Interviewer: A glutamate on one of the target's strands reaches out to an arginine of our nanobody. That target is a SmpA/OmlA domain-containing lipoprotein from an unclassified Maribacter, possibly just one domain of it.

The target sequence is: MIFIFYLSCQRESKSKEYIIENEIAYPMSQDQVIKKIGLPDSVSTEDYDTGSFGKRKREIYHYGRHQLIFSHHGIYKGLKSK

The starting nanobody is: QVQLQESGGGLVQAGDSLRLSCAASGRTSIIRFMGWFRQAPGKEREFVAGIYLEDGSTHYADFVKGRFTISRDNVKNTVYLQMNSLKPEDTAVYYCAATVVTIGVGNPEYYYYWGQGTQVTVSS

Folding the sequences together gives this model.
Amino acid sequence: MIFIFYLSCQRESKSKEYIIENEIAYPMSQDQVIKKIGLPDSVSTEDYDTGSFGKRKREIYHYGRHQLIFSHHGIYKGLKSK
Amino acid sequence: QVQLQESGGGLVQAGDSLRLSCAASGRTSIIRFMGWFRQAPGKEREFVAGIYLEDGSTHYADFVKGRFTISRDNVKNTVYLQMNSLKPEDTAVYYCAATVVTIGVGNPEYYYYWGQGTQVTVSS
């Protein structure tokens, strides 16, 4: 008696934390980040110093304890985690 | 969380005006953009108009063609859609929506918060 089994290839879902730590990188745009990990919980803004030309505003996307920092042009610059 | 409550829908004749209101409550400080979408039977939900809450700048879908005006009351966290020169093709359920981001505002997938919808029916 021969059993024939269908092997289905199931891709494991990656956690948001894994994606944030390993797949979000400079120079991703805000749209590219949202496409990878979804909408943030909230967005805050802060001033940051651009040197001789004064302060600019940048956006911070909050995903739980993770803060994804974007330049004033909306380009990912780095991660802060609490 | 944010709750949105629409009001002002109804049955009117072609050429009439209606004013829709959307009041936001809850954690309203996280909202960056509020807008209106509409959905007619058998059609996909489509962007109508929206407003950035930081600077008050507005965006309109092309089909609006100056007939609708979005505005807001900053104190009350309320946005208004003044709809003039209504046509039968404006018949739809109108949804208030709010998002925490400042990009992709014409895309319903970029909105966390939605009202229940208010019916607008325009007869000829």
């Amino acid at each position: 008696m021969i059993f024939i089994f269908y092997l289905s290839c199931q891709r494991e879902s990656k956690s948001k934390e894994y994606i944030i730590e390993n797949e979000i990188a400079y120079p991703m745009s805000q749209d590219q980040v949202i496409k990878k990990i979804g909408l943030p919980d909230s967005v805050s803004t802060e001033d940051y110093d651009t040197g001789s030309f004064g302060k600019r505003k940048r956006e911070i996307y909050h995903y739980g304890r993770h803060q994804l920092i974007f330049s004033h042009h909306g380009i990912y610059k780095g991660l802060k985690s609490k | 969380q944010v709750q949105l409550q629409e009001s002002g829908g109804g049955l009117v004749q072609a050429g009439d005006s209606l004013r829709l209101s959307c009041a936001a409550s809850g954690r309203t400080s996280i909202i960056r953009f509020m807008g209106w979408f509409r959905q007619a039977p058998g059609k996909e939900r489509e962007f109508v108009a929206g407003i950035y809450l930081e600077d008050g700048s507005t965006h309109y879908a092309d089909f609006v063609k100056g007939r609708f005006t979005i505005s807001r009351d900053n104190v009350k966290n309320t946005v208004y859609l003044q709809m003039n020169s209504l046509k039968p093709e404006d018949t739809a359920v109108y949804y208030c929506a709010a998002t925490v981001v400042t990009i992709g505002v014409g895309n319903p997938e970029y909105y966390y918060y939605w009202g229940q919808g208010t019916q607008v029916t325009v007869s000829s």

How do they fit together?

Designer: Every structure and binding change here comes from computation, with nothing measured in a lab. Numbering runs sequentially along each chain, without an antibody scheme. The glutamate is the target's E59, paired with R32 in the binder's CDR1. The binder's CDR3 covers the target's helical Q30, D31 and I34 and its loop residues L39 and P40. Each candidate mutates the template, meaning the best design so far.

Interviewer: Is the candidate with I30L, Y110P and Y112R expected to keep, gain or lose binding?

Designer: It is likely to lose a great deal, and no reliable complex emerges. In the template, I30 rests against target S42, Y110 hydrogen-bonds to target D31, and Y112 to the backbone of target L39 and P40. Losing both tyrosines probably uncovers a hydrophobic surface, but the mutations can't be separated.

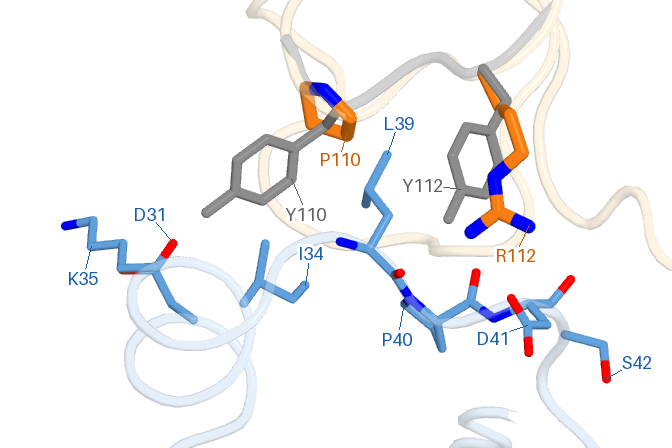
Y112R and Y110P on the template's pose near target D31, L39 and P40, with old side chains gray, new ones orange and target residues blue. These views use one predicted model apiece and draw its polar contacts as dashes; a bond that most other predictions lack is treated as absent in the text.

Interviewer: Do Y111R and Y112Q do anything to binding?

Designer: Yes, they are predicted to weaken it severely, leaving the placement uncertain. Y111 only grazes target L39, whereas Y112 lies against L39 and P40. Glutamine can hydrogen-bond, but may be a poor substitute for a ring over those nonpolar residues.

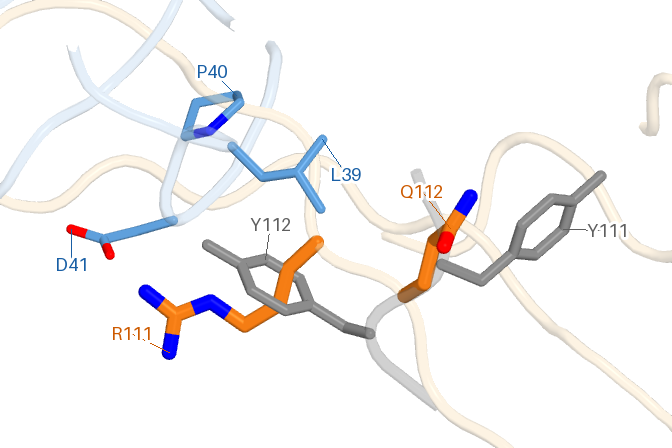
Y112Q and Y111R on the template's pose beside target L39, P40 and D41.

Interviewer: What happens when the binder carries Y110K and Y112V?

Designer: Binding probably deteriorates sharply, with no dependable pose. Lysine could in principle pair with target D31, and valine is hydrophobic, but together they presumably can't replace the tyrosines' coverage of target I34, L39 and P40.

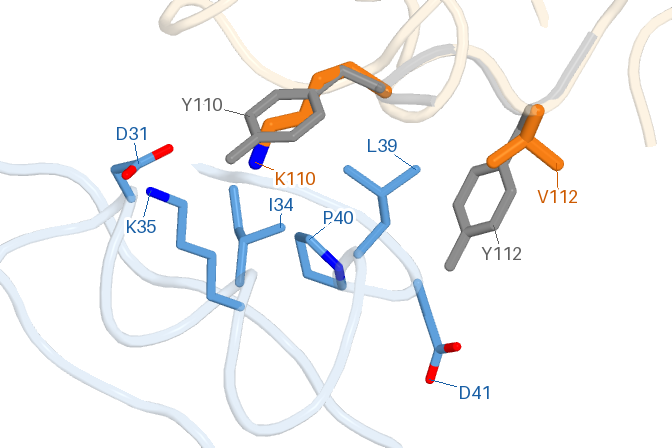
Y112V and Y110K on the template's pose near target D31, I34, L39 and P40.

Interviewer: How does I103L look for binding?

Designer: Very poor in the prediction, which finds no convincing complex. I103 sits against target Q30, D31 and I34. Leucine is just as hydrophobic but branches farther from the backbone, so shape may matter, either for the fit or for the CDR3 conformation.

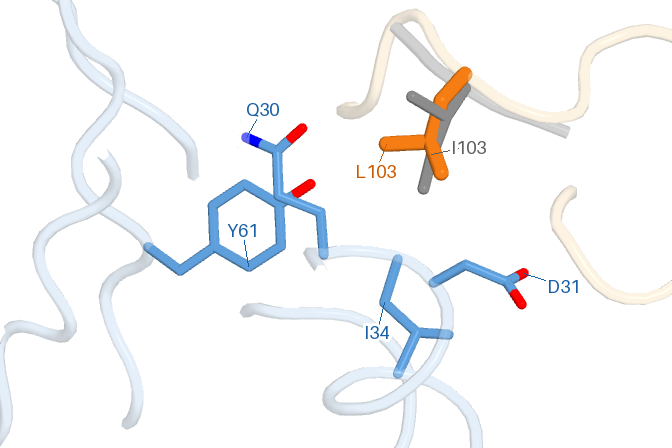
I103L beside target Q30, D31 and I34.

Interviewer: Should V101I, I103T and Y110R keep, gain or lose binding?

Designer: They are likely to gain binding, and this becomes the template. The pose shifts. Position 101 leaves target L39 and P40, and its isoleucine takes over the Q30, D31 and I34 patch, while T103 moves to target H73. R110 replaces tyrosine's hydrogen bond to target D31 with a salt bridge.

Elsewhere, binder R27 gains a hydrogen bond to the target's D41 backbone, while T102 loses its bond to target E59 and Y112 its bond to the L39 backbone. Keeping an isoleucine on the helix while matching its charge plausibly helps, but no single mutation can take the credit.

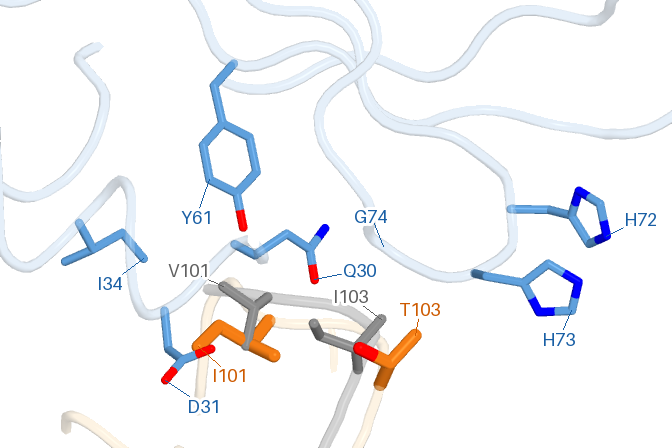
V101I and I103T near target Q30, D31, I34 and H73, with the old binder laid onto the new pose.

Interviewer: Does E54Y change binding at all?

Designer: Yes, it is predicted to strengthen it, so it is carried forward. E54, in CDR2, forms a salt bridge with target K57. Tyrosine instead lies against target T45 and K57, and the binder's neighboring D55 picks up the bridge. The gain may come from covering more surface while keeping the charge paired.

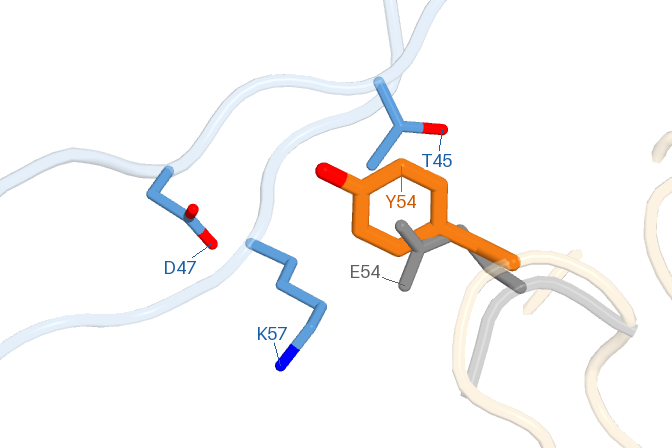
E54Y beside target T45, D47 and K57.

Interviewer: What happens to binding with Y52S?

Designer: It probably deteriorates. Y52 hydrogen-bonds to target E59, and serine, apparently too short, makes no lasting contact. Binder Y54 now touches E59, but D55 loses its bridge to target K57 and V100 its backbone hydrogen bond to target Y61. The template keeps Y52.

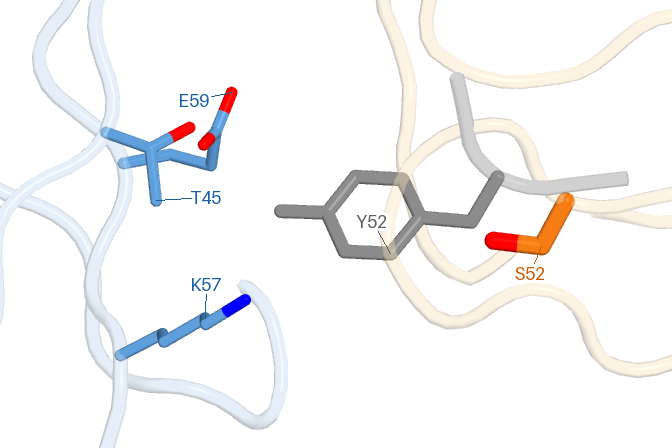
Y52S near target T45, K57 and E59.

Interviewer: How do R32Q, Y54L and D55A look?

Designer: Very poor, with no trustworthy pose predicted. R32 touches target V43, hydrogen-bonds to T45 and pairs with E59. This candidate removes that charge, the one facing target K57 and the ring at 54 together, so the blame can't be assigned.

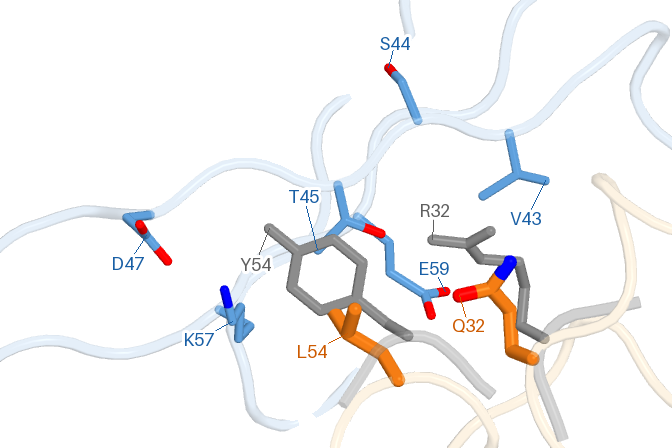
R32Q and Y54L near target V43, T45, K57 and E59.

Interviewer: Would you expect V100N with Y112R to keep, gain or lose binding?

Designer: To lose it heavily, with the binder no longer clearly placed. V100 nestles against target P40 and Y61, and Y112 now covers target I34 and L39. Both mutations put polar groups on largely nonpolar surfaces, which probably costs hydrophobic contact.

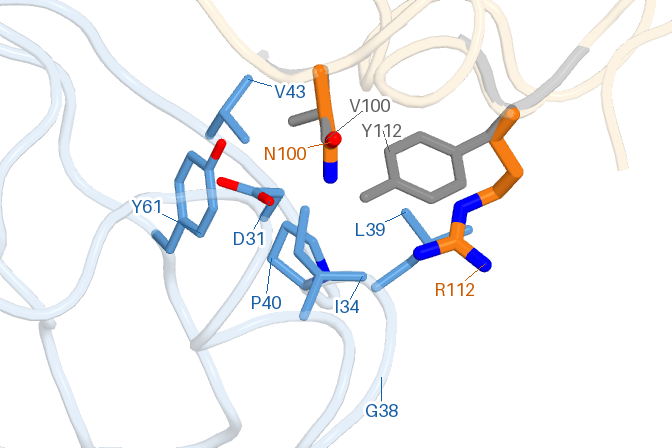
V100N and Y112R on the template's pose near target I34, L39, P40 and Y61.

Interviewer: Do I30P, R32P and R110Q affect binding?

Designer: Yes, predicted binding weakens drastically, and no settled pose remains. The arginines that pair with target E59 and D31 both go, as does the isoleucine against target S42. The prolines may also distort CDR1.

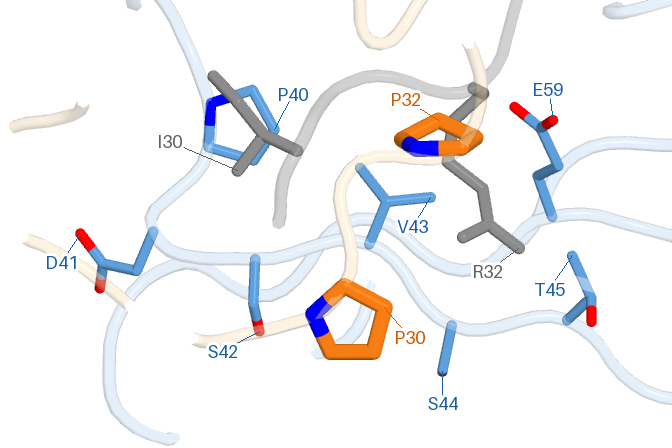
R32P and I30P near target S42, V43, T45 and E59.

Interviewer: What happens with Y54G, D55W and V100G?

Designer: Binding probably falls steeply, and the complex is uncertain. Glycines remove the side chains touching target T45, K57, P40 and Y61, and may loosen their loops. Tryptophan also cannot make D55's salt bridge to K57.

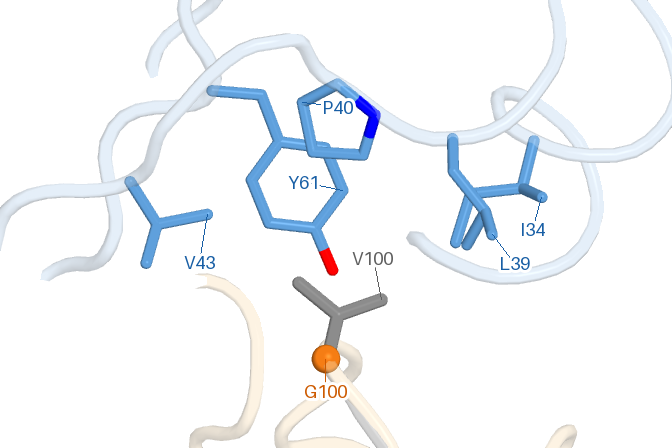
V100G on the template's pose near target P40, V43 and Y61.

Interviewer: How does S29G look?

Designer: Unremarkable, with predicted binding about unchanged, so the template stays. S29 only brushes target V43, and glycine makes no steady contact. Binder Y52 gains contact with target K57, and V100 with V43, without evident benefit.

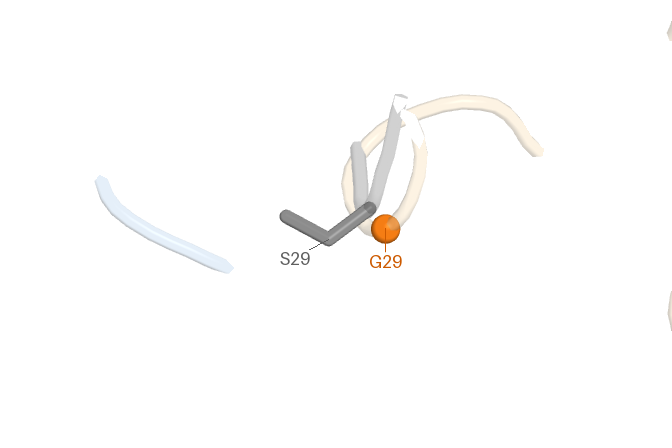
S29G, with no target residue close enough to be drawn.

Interviewer: Is the candidate with Y52W, Y54D and I101H expected to keep, gain or lose binding?

Designer: It is likely to lose a lot, and yields no credible pose. Tryptophan lacks the hydroxyl Y52 offers target E59, and aspartate would cover less of target T45 and K57. Histidine brings a polar ring where I101 fits the target's helix. Any of these could contribute.

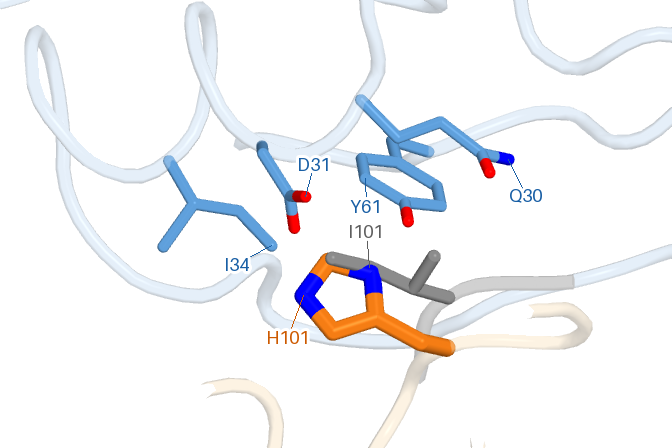
I101H beside target Q30, D31 and I34.

Interviewer: Does R32T do anything to binding?

Designer: Yes, it weakens predicted binding greatly, with no reliable pose left. Here the arginine is tested alone. Threonine has neither the charge to pair with target E59 nor the same reach toward V43 and T45, which suggests that R32 anchors the binder on these strands.

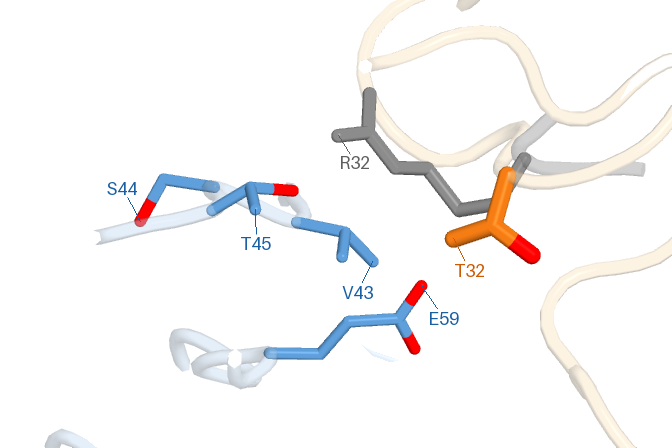
R32T near target V43, T45 and E59.

Interviewer: What happens when the binder carries Y54H?

Designer: Binding probably deteriorates. Histidine still lies against target T45 and K57, but binder D55 loses its contact and salt bridge with K57. That loss may contribute, as may the smaller, more polar ring.

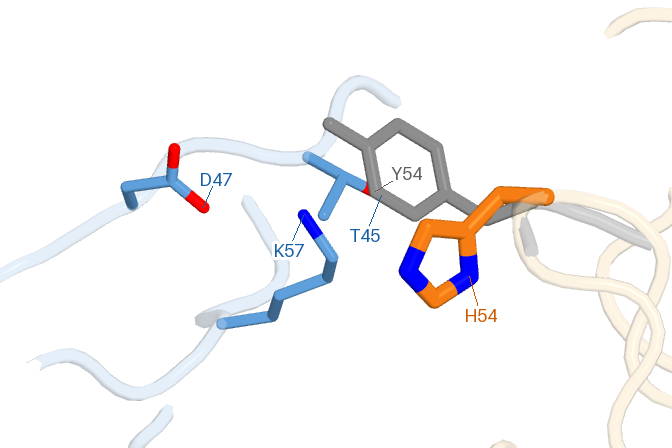
Y54H beside target T45, D47 and K57.

Interviewer: How do Y54I and Y113H look?

Designer: Promising: predicted binding improves, and both enter the template. The contacts don't explain why. I54 only skims target T45 and K57, and H113 grazes target L39 much as tyrosine does. Binder Y52's hydrogen bond to target E59 and D55's bridge to K57 both disappear, so neither seems indispensable. Which mutation helps is unresolved.

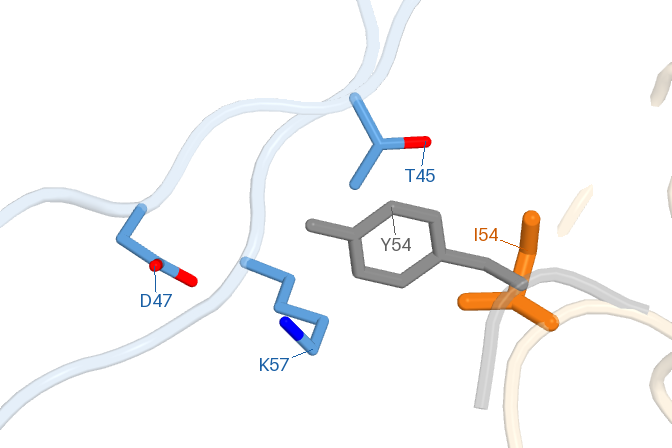
Y54I beside target T45, D47 and K57.

Interviewer: On this template, should S29G keep, gain or lose binding?

Designer: It is likely to keep it at about the same level, and is not adopted. Serine and glycine both make only glancing contact with target V43, consistent with a position at the interface's edge.

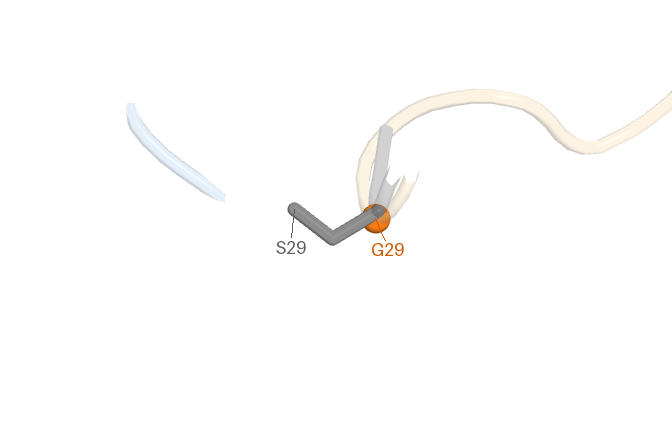
S29G, with no target residue near enough to be shown.

Interviewer: Does I54F do anything to binding?

Designer: Yes, it is predicted to weaken it. Phenylalanine presses against target K57 more than isoleucine does, but loses the light touch on T45. The contacts give no clear reason, though extra hydrophobic bulk evidently isn't enough here.

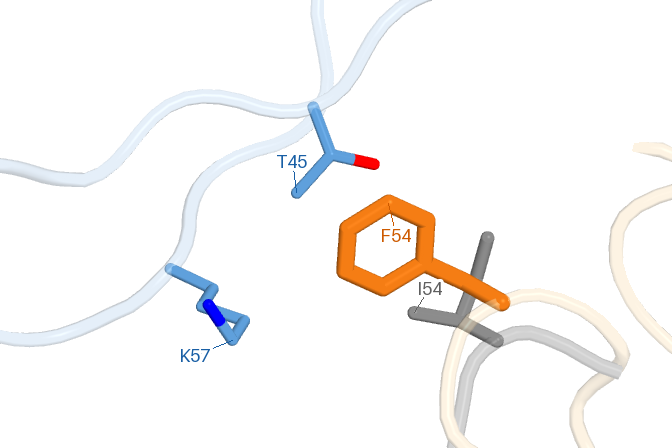
I54F beside target T45 and K57.

Interviewer: Which design comes out best overall?

Designer: The template carrying E54I, V101I, I103T, Y110R and Y113H. It is predicted to bind far better than the starting nanobody, with a confidently modelled interface.

Its sequence is: QVQLQESGGGLVQAGDSLRLSCAASGRTSIIRFMGWFRQAPGKEREFVAGIYLIDGSTHYADFVKGRFTISRDNVKNTVYLQMNSLKPEDTAVYYCAATVITTGVGNPERYYHWGQGTQVTVSS

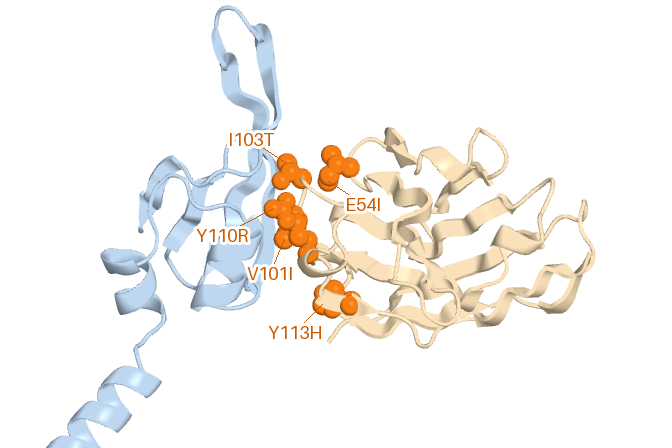
The final complex, with the target pale blue, the binder pale orange and side chains that differ from the start as orange spheres.

Interviewer: What does this target want from a binder?

Designer: The predictions favor arginines facing its acids: binder R32 at target E59, the best-supported anchor, and R110 at target D31. They also favor hydrophobic cover, with V100 against target P40 and Y61, I101 against the helix at Q30, D31 and I34, and Y112 over I34 and L39, though those positions change only in combinations.

Around this core, binder R27 hydrogen-bonds to the target's P40 and D41 backbone, and T102 to Q30. Binder I30 touches target S42, and the small T103 meets target H73. At binder position 54, isoleucine, alongside H113, fares best, while position 29 tolerates serine or glycine.

The predictions argue against shortening binder R32 or Y52, putting histidine or phenylalanine at 54, and combinations that strip the ring from 112 or put polar residues at 100 or 101.